# A helical minibinder against dihydrofolate reductase

## The starting interface

The starting design is a three-helix minibinder of 69 residues, modelled against dihydrofolate reductase. All structures and outcomes here come from computation, and no affinity has been measured.

Target sequence: MLGLIWAQAHDRVIGAGGTMPWHLPEDLAHFRRTTTGSAVVMGRATWDSLDPRYRPLPGRTNVVLSRRGAQVDGALLADDLDVALARAGDGDVWVIGGAEVFAQVIDRADTLVVTDIDIDVDGDTRAPAIDDAVWAVLSADPDRGWHTAANGLRYRFTTYGRA

Starting design: DEFKEKLEEYKKSMEEFVENAKKKGNTENADQVLKDFKKLYKKAMDEGTEKSLLDLQEFIALLYLQARQ

A model of the two together, with the target as the first chain:
């Protein structure tokens, strides 16, 4: 199974230039539950943003999607998605970012797992639009409305499959 | 010994991450992150388990990932 996982503010904003536009421990736990024991695929920029002391992400096979053959200690390098999937193995594969990689691979994904965070963020990076002609909601948590985090942020998890 | 050295390394790394976030105007979020980190740090100090240390390492890694996306 090939899935994409991300968290977004209003207008699909997923990043704000290396800042911390929100802090949502409940989403960090959700990400961990979803991806631990699987392979994770990320772009070179995402890999480089992780301090070498904290990469690879533990409990997961890390695969870096990059056409450049630069060294990625602790991860497997792949120059295209087919190579990345082959190196990820037979289990579940989660694409974890960045925005360009999400856009590149969404047409091949089986599943999207999206956290919506009910805030406005002035950010420079957006997740792909989810075309409802292609993608159907398989589940939502909560079924209706929003969770309220301990810090007051409203959020919800949605799992999409192919229509 | 190595356990305690990694704990101090992670603490220093988190303080640097928080300081950088404050310089960029995200003081409230940075203070909340530091509070959550301190809870995990105390748990690791009290329990002394490899799992508690790994939870702390992962917390830091996921923060970097979130900030970069």
């Amino acid at each position: 199974m090939l899935g994409l996982i991300w968290a977004q503010a209003h207008d699909r904003v997923i990043g704000a230039g290396g800042t911390m536009p929100w802090h949502l421990p409940e989403d960090l736990a959700h990400f961990r539950r979803t991806t631990t024991g699987s392979a994770v695929v990320m772009g070179r920029a995402t890999w480089d943003s992780l301090d070498p002391r904290y990469r690879p992400l533990p409990g997961r096979t890390n695969v870096v999607l990059s056409r450049r053959g630069a060294q990625v200690d602790g991860a497997l390098l792949a120059d295209d998605l087919d190579v990345a999937l082959a190196r990820a193995g037979d289990g579940d594969v989660w694409v974890i970012g960045g925005a360009e990689v999400f856009a590149q691979v969404i047409d091949r994904a089986d599943t999207l797992v999206v956290t919506d965070i009910d805030i406005d963020v002035d950010g420079d990076t957006r997740a792909p639009a989810i075309d409802d002609a292609v993608w159907a909601v398989l589940s939502a948590d909560p079924d209706r409305g929003w969770h309220t985090a301990a810090n007051g942020l409203r959020y919800r998890f949605t799992t999409y499959g192919r229509a | 010994d190595e356990f305690k050295e990694k704990l101090e390394e992670y603490k220093k790394s988190m303080e640097e991450f928080v300081e950088n976030a404050k310089k960029k105007g995200n003081t409230e979020n940075a203070d909340q992150v530091l509070k959550d980190f301190k809870k995990l740090y105390k748990k690791a100090m009290d329990e002394g388990t490899e799992k508690s240390l790994l939870d702390l390492q992962e917390f830091i890694a996921l923060l970097y990932l979130q900030a970069r996306q």

Binder helix 3 supplies much of the interface. Its Gln57, Ile60, Ala61 and Tyr64 surround target Tyr54, its Leu62 and Leu65 rest on target Phe31, and its Glu58 pairs with target Arg32 and Arg60. Helix 1 meets target Arg53, Tyr54, Thr19 and Met20, while helix 2 follows the target loop from Met20 to His23.

Each trial makes swaps in the parent, the best binder design so far.

## Helix 3 and its neighbours

In trial 1, Gln57Lys + Arg68His improves predicted binding and is carried forward. The new side chains keep their predecessors' partners, target Tyr54 and Ser49 respectively. Hydrogen bonds shift elsewhere, but the local contacts do not explain the gain.

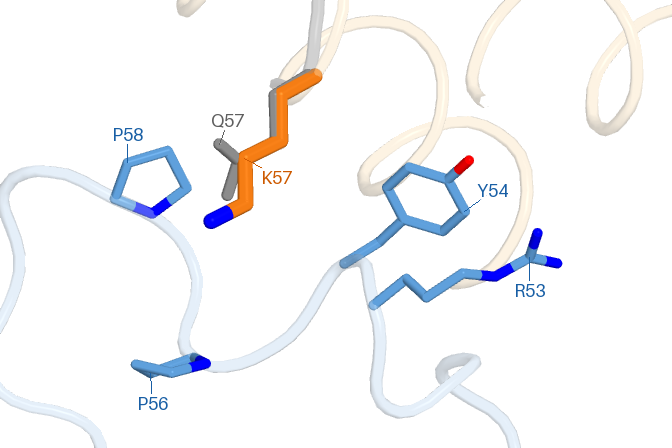
Gln57Lys is shown with the old side chain in gray, the new one in orange, and target Arg53, Tyr54, Pro56 and Pro58 in blue. Each close-up shows one of several predicted models, with close polar atoms joined by dashes; the discussion ignores those that don't recur across predictions.

Trial 2, Lys57Arg + Leu62Val + Leu63His, scores below the parent. Binder Arg57 adds a hydrogen bond to the backbone of target Pro56, and the other new side chains reach target Leu28. Binder Glu58, however, slips off target Pro58, and no single cause stands out.

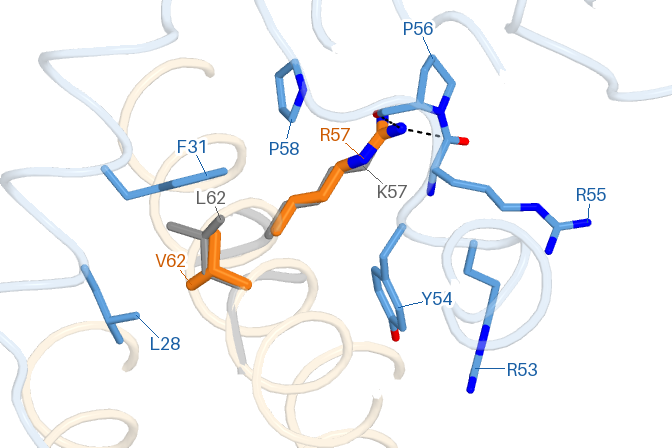
Lys57Arg + Leu62Val is shown with target Leu28, Phe31, Tyr54 and Pro56.

Asp36His + Gln66Lys leaves predicted binding unchanged in trial 3, so the parent stays. Binder Lys66 leaves target Pro21 for a salt bridge with target Asp27, while position 36 trades its hydrogen bond to target His23 for contact with target Pro25. These effects may cancel.

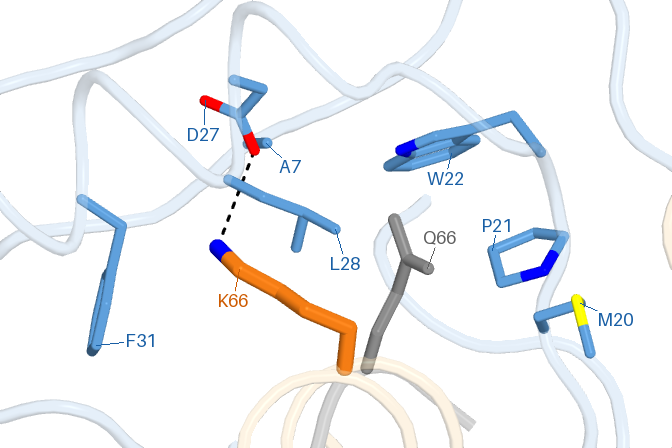
Gln66Lys appears among target Pro21, Asp27, Leu28 and Phe31.

In trial 4, Glu9Trp + Gln32Thr + Ala67Leu is predicted to destabilize the complex greatly. Position 9 loses its salt bridge to target Arg53, position 32 its hydrogen bond to target Asn151, and position 67 its backbone bonds to target Gly18 and Thr19. Leucine's added contact with target Met20 apparently cannot compensate.

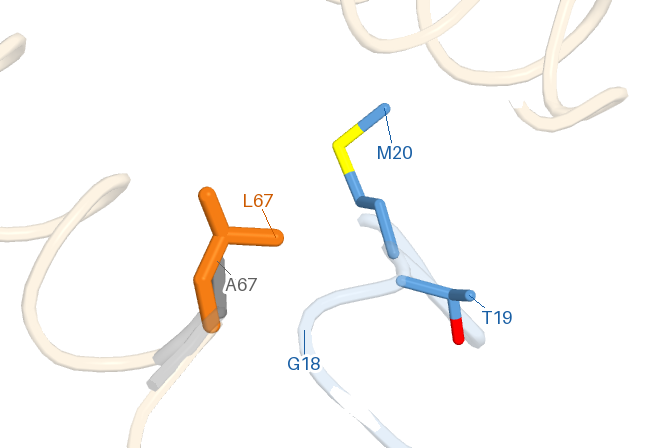
Ala67Leu is drawn beside target Gly18, Thr19 and Met20.

Trial 5, Ser13Tyr + Asn26Phe + Leu65Phe, scores level with the parent and is not kept. Binder Tyr13 reaches target Asp51, and binder Phe65 extends to target Thr46 and Leu50. Position 26 exchanges hydrogen bonds to target Thr19 and Met20 for packing, which may offset the extra coverage.

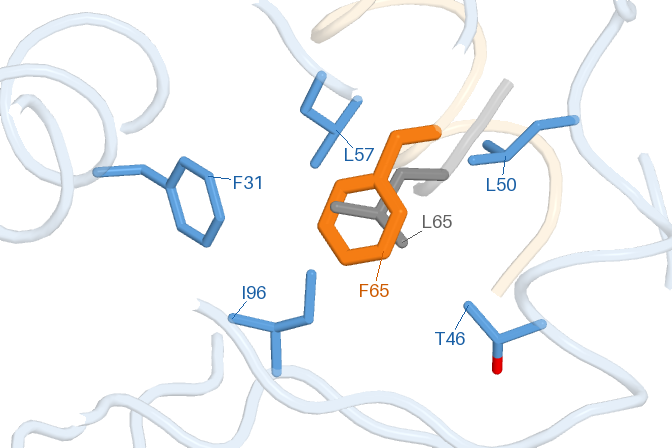
Leu65Phe is shown with target Phe31, Thr46, Leu50 and Ile96.

## The polar contacts of the target's loops and helices

With Ser13Asp + Gln32Glu + Tyr64Gln in trial 6, predicted binding is improved, and all three swaps enter the parent. Binder Asp13 adds a salt bridge to target Arg53 while keeping serine's hydrogen bond to target Tyr54. Binder Gln64 hydrogen-bonds to the side chain and backbone of target Asp51, which tyrosine only leaned against, and binder Glu32 retains the bond to target Asn151. A better polar match to the target's charged loop is a plausible reason.

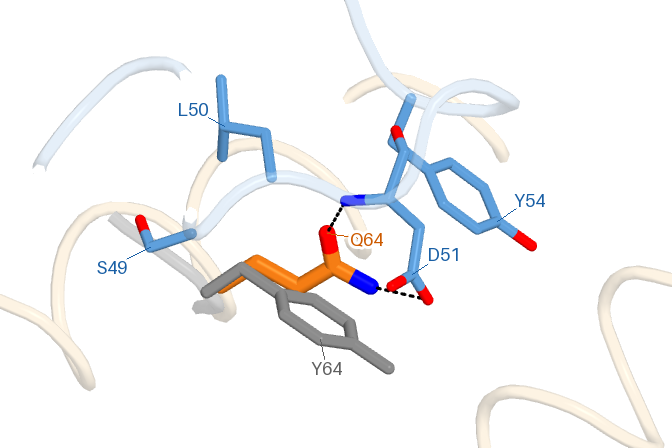
Tyr64Gln appears beside target Ser49, Leu50, Asp51 and Tyr54.

In trial 7, Asp36His + Gln66Lys + Gln69Pro is predicted to diminish binding. Lysine again pairs with target Asp27, and histidine here preserves the bond to target His23. Proline lies against target Ile14 and Gly15 but loses glutamine's hydrogen bond to the backbone of target Ile96. These contacts alone do not identify the cause.

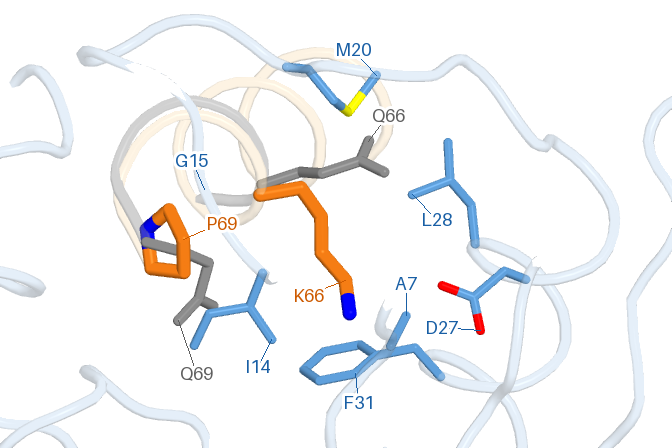
Gln66Lys + Gln69Pro is drawn with target Ile14, Gly15, Met20, Asp27 and Phe31.

Trial 8 applies just Asp36His + Gln66Lys and scores far below the parent. The salt bridge to target Asp27 forms, but the bond to target His23 disappears, as does one between binder Gln64 and target Asp51. The same pair is neutral in trial 3, so its effect depends on the surrounding sequence. The comparison with trial 7 suggests that Gln69Pro softens the loss.

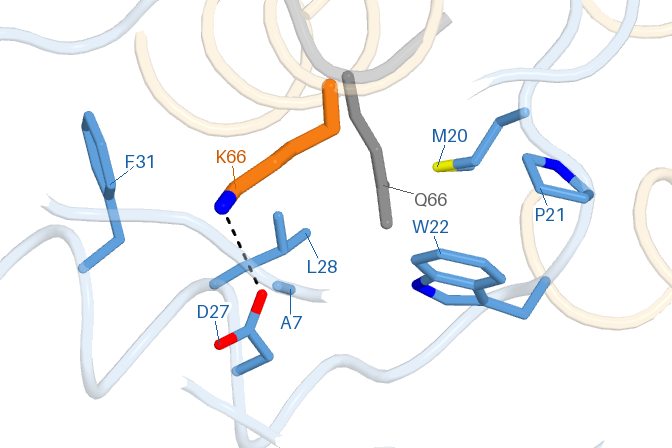
Gln66Lys is shown with target Met20, Trp22, Asp27, Leu28 and Phe31.

Lys24Tyr + Glu32Ser + Gln64Leu sharply reduces predicted binding in trial 9. The swaps remove hydrogen bonds to the target's Gly17 backbone, Asn151 and Asp51, respectively. Leucine is close to glutamine in size and still touches target Tyr54, but it has no amide to offer that polar loop.

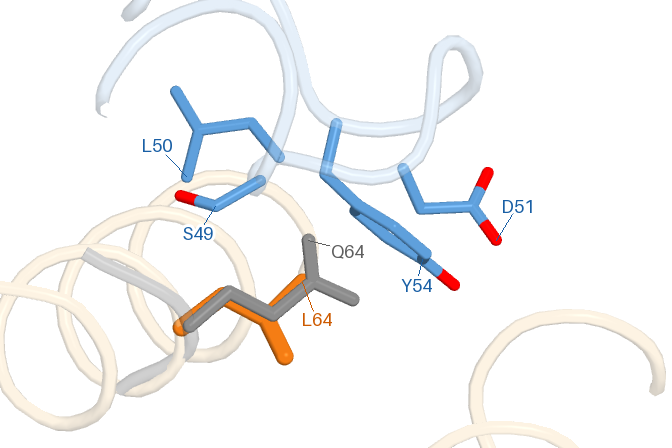
Gln64Leu appears with target Leu50, Asp51 and Tyr54.

In trial 10, Lys24Arg + Asp36Pro + Glu58Ile is predicted to destabilize the complex severely. Isoleucine keeps glutamate's packing but forfeits the salt bridges to target Arg32 and Arg60. The other swaps lose hydrogen bonds to target Gly17 and His23, and proline may also distort binder helix 2.

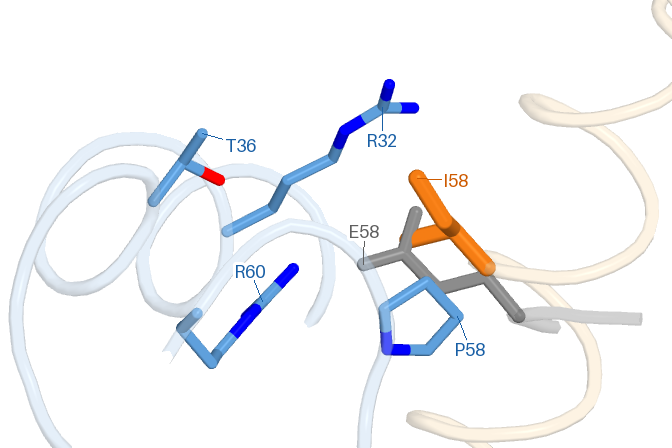
Glu58Ile is drawn among target Arg32, Thr36, Pro58 and Arg60.

## The surface between target Phe31 and Tyr54

Trial 11, Ala21Gly + Glu32Asn + Leu62Phe, scores below the parent. Binder Phe62 extends from target Phe31 to target Asp27 and Leu28. Position 32, however, releases target Asn151, and glycine gives up alanine's faint contact with target Thr19 and Met20 while perhaps loosening helix 1.

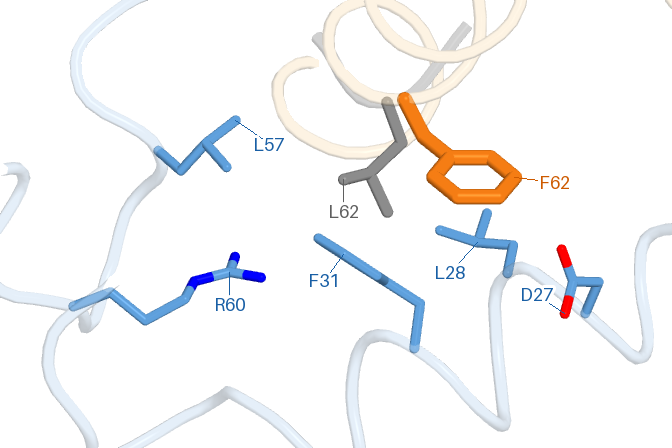
Leu62Phe is shown with target Asp27, Leu28 and Phe31.

With Ile60Val + Ala61Gly in trial 12, predicted binding is reduced. Valine still meets target Tyr54, whereas glycine only grazes the ring that alanine rested on. Thinner packing and glycine's low helix propensity may both contribute.

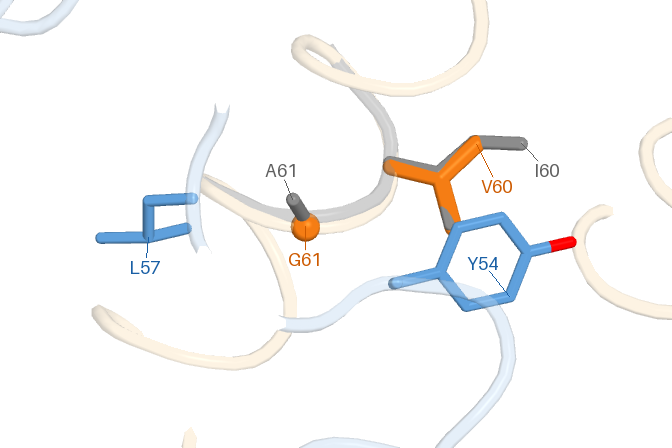
Ile60Val + Ala61Gly appears beside target Tyr54 and Leu57.

In trial 13, Asn26Tyr + Ala61Trp scores far below the parent. Tryptophan reaches beyond target Tyr54 to target Met42, Leu50, Leu57 and Ile96, but binder Gln64 loses contacts with target Asp51, which suggests crowding. Tyrosine also replaces asparagine's hydrogen bonds to target Thr19 and Met20 with packing alone.

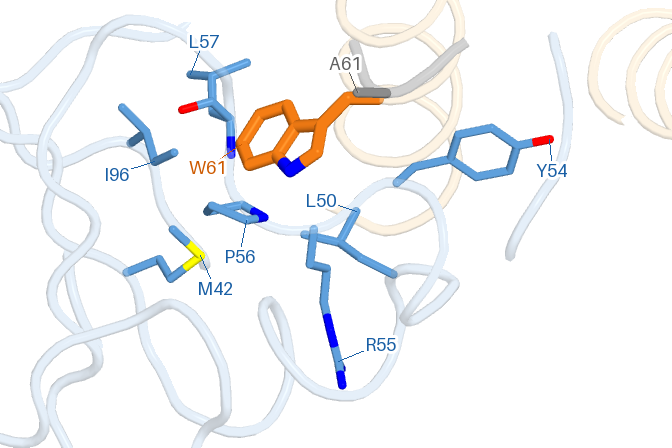
Ala61Trp is drawn among target Met42, Leu50, Tyr54, Leu57 and Ile96.

Tyr10Ile + Phe17Ile + Ala61Ile is predicted to diminish binding in trial 14. Removing the aromatic rings costs contact with target Arg53 and most of the packing from position 17 onto target Met20. Binder Ile61 gains target Leu50, Arg55 and Leu57 as neighbours, again showing that wider contact need not make a better design.

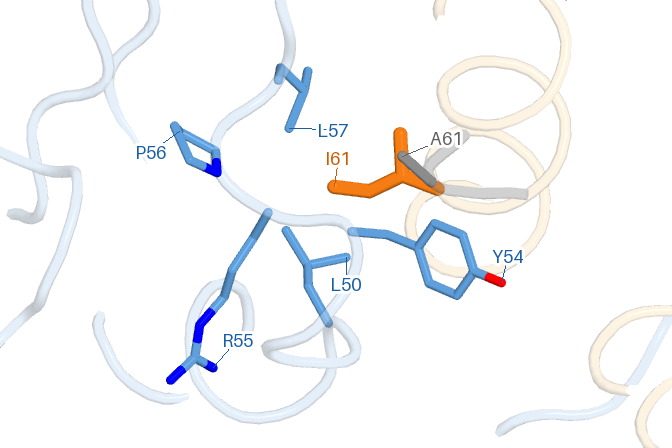
Ala61Ile is shown with target Leu50, Tyr54, Arg55 and Leu57.

## The target's Met20 loop and binder helix 3

In trial 15, Ala21Leu + Asn26Arg + Asn29Val is predicted to boost binding, giving a new parent. Binder Leu21 settles against target Met20, which alanine only brushed. Binder Arg26 keeps the hydrogen bond to target Thr19 and lies along target Met20 and Pro21, while binder Val29 presents a nonpolar surface to target Met20 and Trp22. Together they probably cover this hydrophobic patch better.

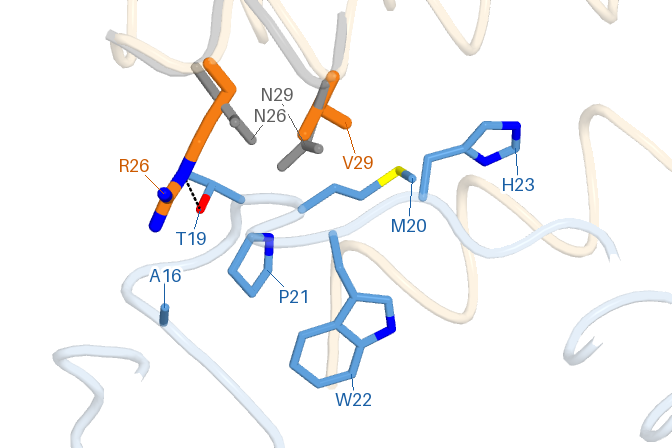
Asn26Arg + Asn29Val appears with target Thr19, Met20, Pro21 and Trp22.

Trial 16, Ile60Phe + Gln66Ser, reduces predicted binding. The shorter serine loses glutamine's contact with target Met20 and its hydrogen bond to the target's Trp22 backbone. Phenylalanine stays on target Tyr54 but may displace binder Gln64, which loses contacts with that ring and target Asp51.

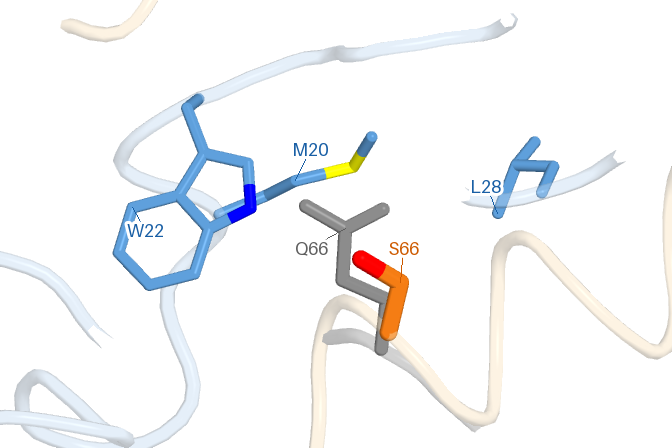
Gln66Ser is drawn beside target Met20, Trp22 and Leu28.

In trial 17, Asp36Phe + Gln64Lys is predicted to destabilize the complex strongly. Lysine pairs with target Asp51 but brings positive charge close to target Arg53, whose salt bridge with binder Glu9 breaks. Repulsion may thus add to the loss of the hydrogen bond from position 36 to target His23.

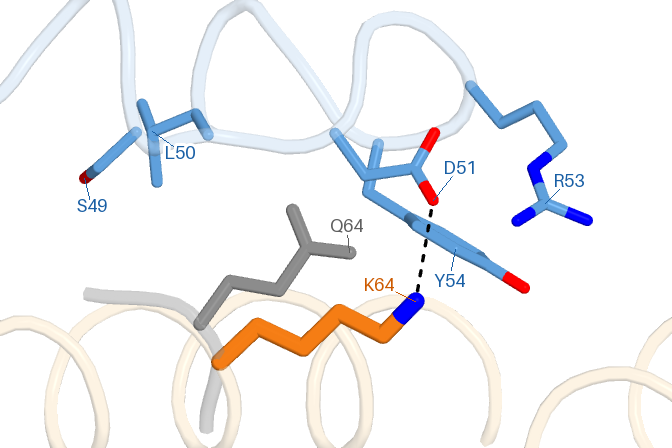
Gln64Lys is shown with target Asp51, Arg53 and Tyr54.

Leu21Phe + Lys57Gly + Glu58Phe scores below the parent in trial 18. Binder Phe21 adds contact with target Thr19, but glycine nearly lets go of target Tyr54. Binder Phe58 lies against target Arg60 without glutamate's salt bridge, suggesting that packing is a poor substitute for charge here.

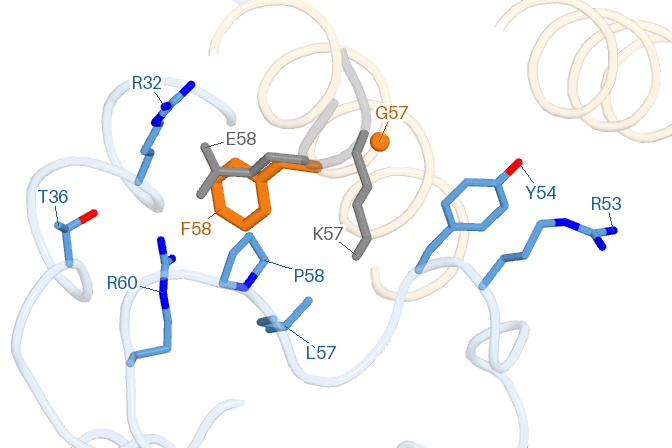
Lys57Gly + Glu58Phe appears with target Arg32, Tyr54, Pro58 and Arg60.

## The interface as a whole

The best design comes from trial 15 and carries Ser13Asp + Ala21Leu + Asn26Arg + Asn29Val + Gln32Glu + Gln57Lys + Tyr64Gln + Arg68His. It scores far above the start, and its interface is predicted with confidence.

Final design: DEFKEKLEEYKKDMEEFVENLKKKGRTEVADEVLKDFKKLYKKAMDEGTEKSLLDLKEFIALLQLQAHQ

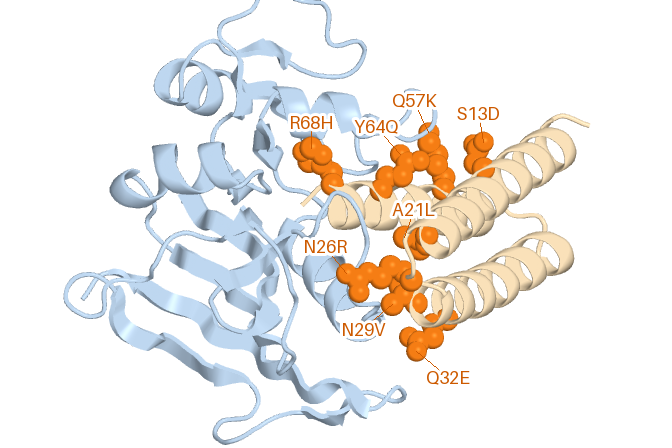
The whole final complex is shown with the target in pale blue, the binder in pale orange, and side chains that differ from the start as orange spheres.

Because the swaps come in groups, preferences at single positions are inferences. Around target Asp51, Arg53 and Tyr54, the predictions favor acidic residues at binder positions 9 and 13, a neutral amide at 64 and a compact alanine at 61. Around target Met20, they favor the binder's nonpolar Phe17, Leu21 and Val29, with a side chain at 26 that both packs and hydrogen-bonds to target Thr19.

Leucines at binder positions 62 and 65 suffice to cover target Phe31. The favored polar anchors are binder Glu58 with target Arg60, binder Asp36 with target His23, binder Glu32 with target Asn151, and binder Gln66 with the target's Trp22 backbone.

The predictions disfavor designs with bulk at binder position 61, glycine or proline within the helices, or lysine at 64, close to target Arg53. Above all, they favor adding nonpolar contact where the main hydrogen bonds and salt bridges can be kept.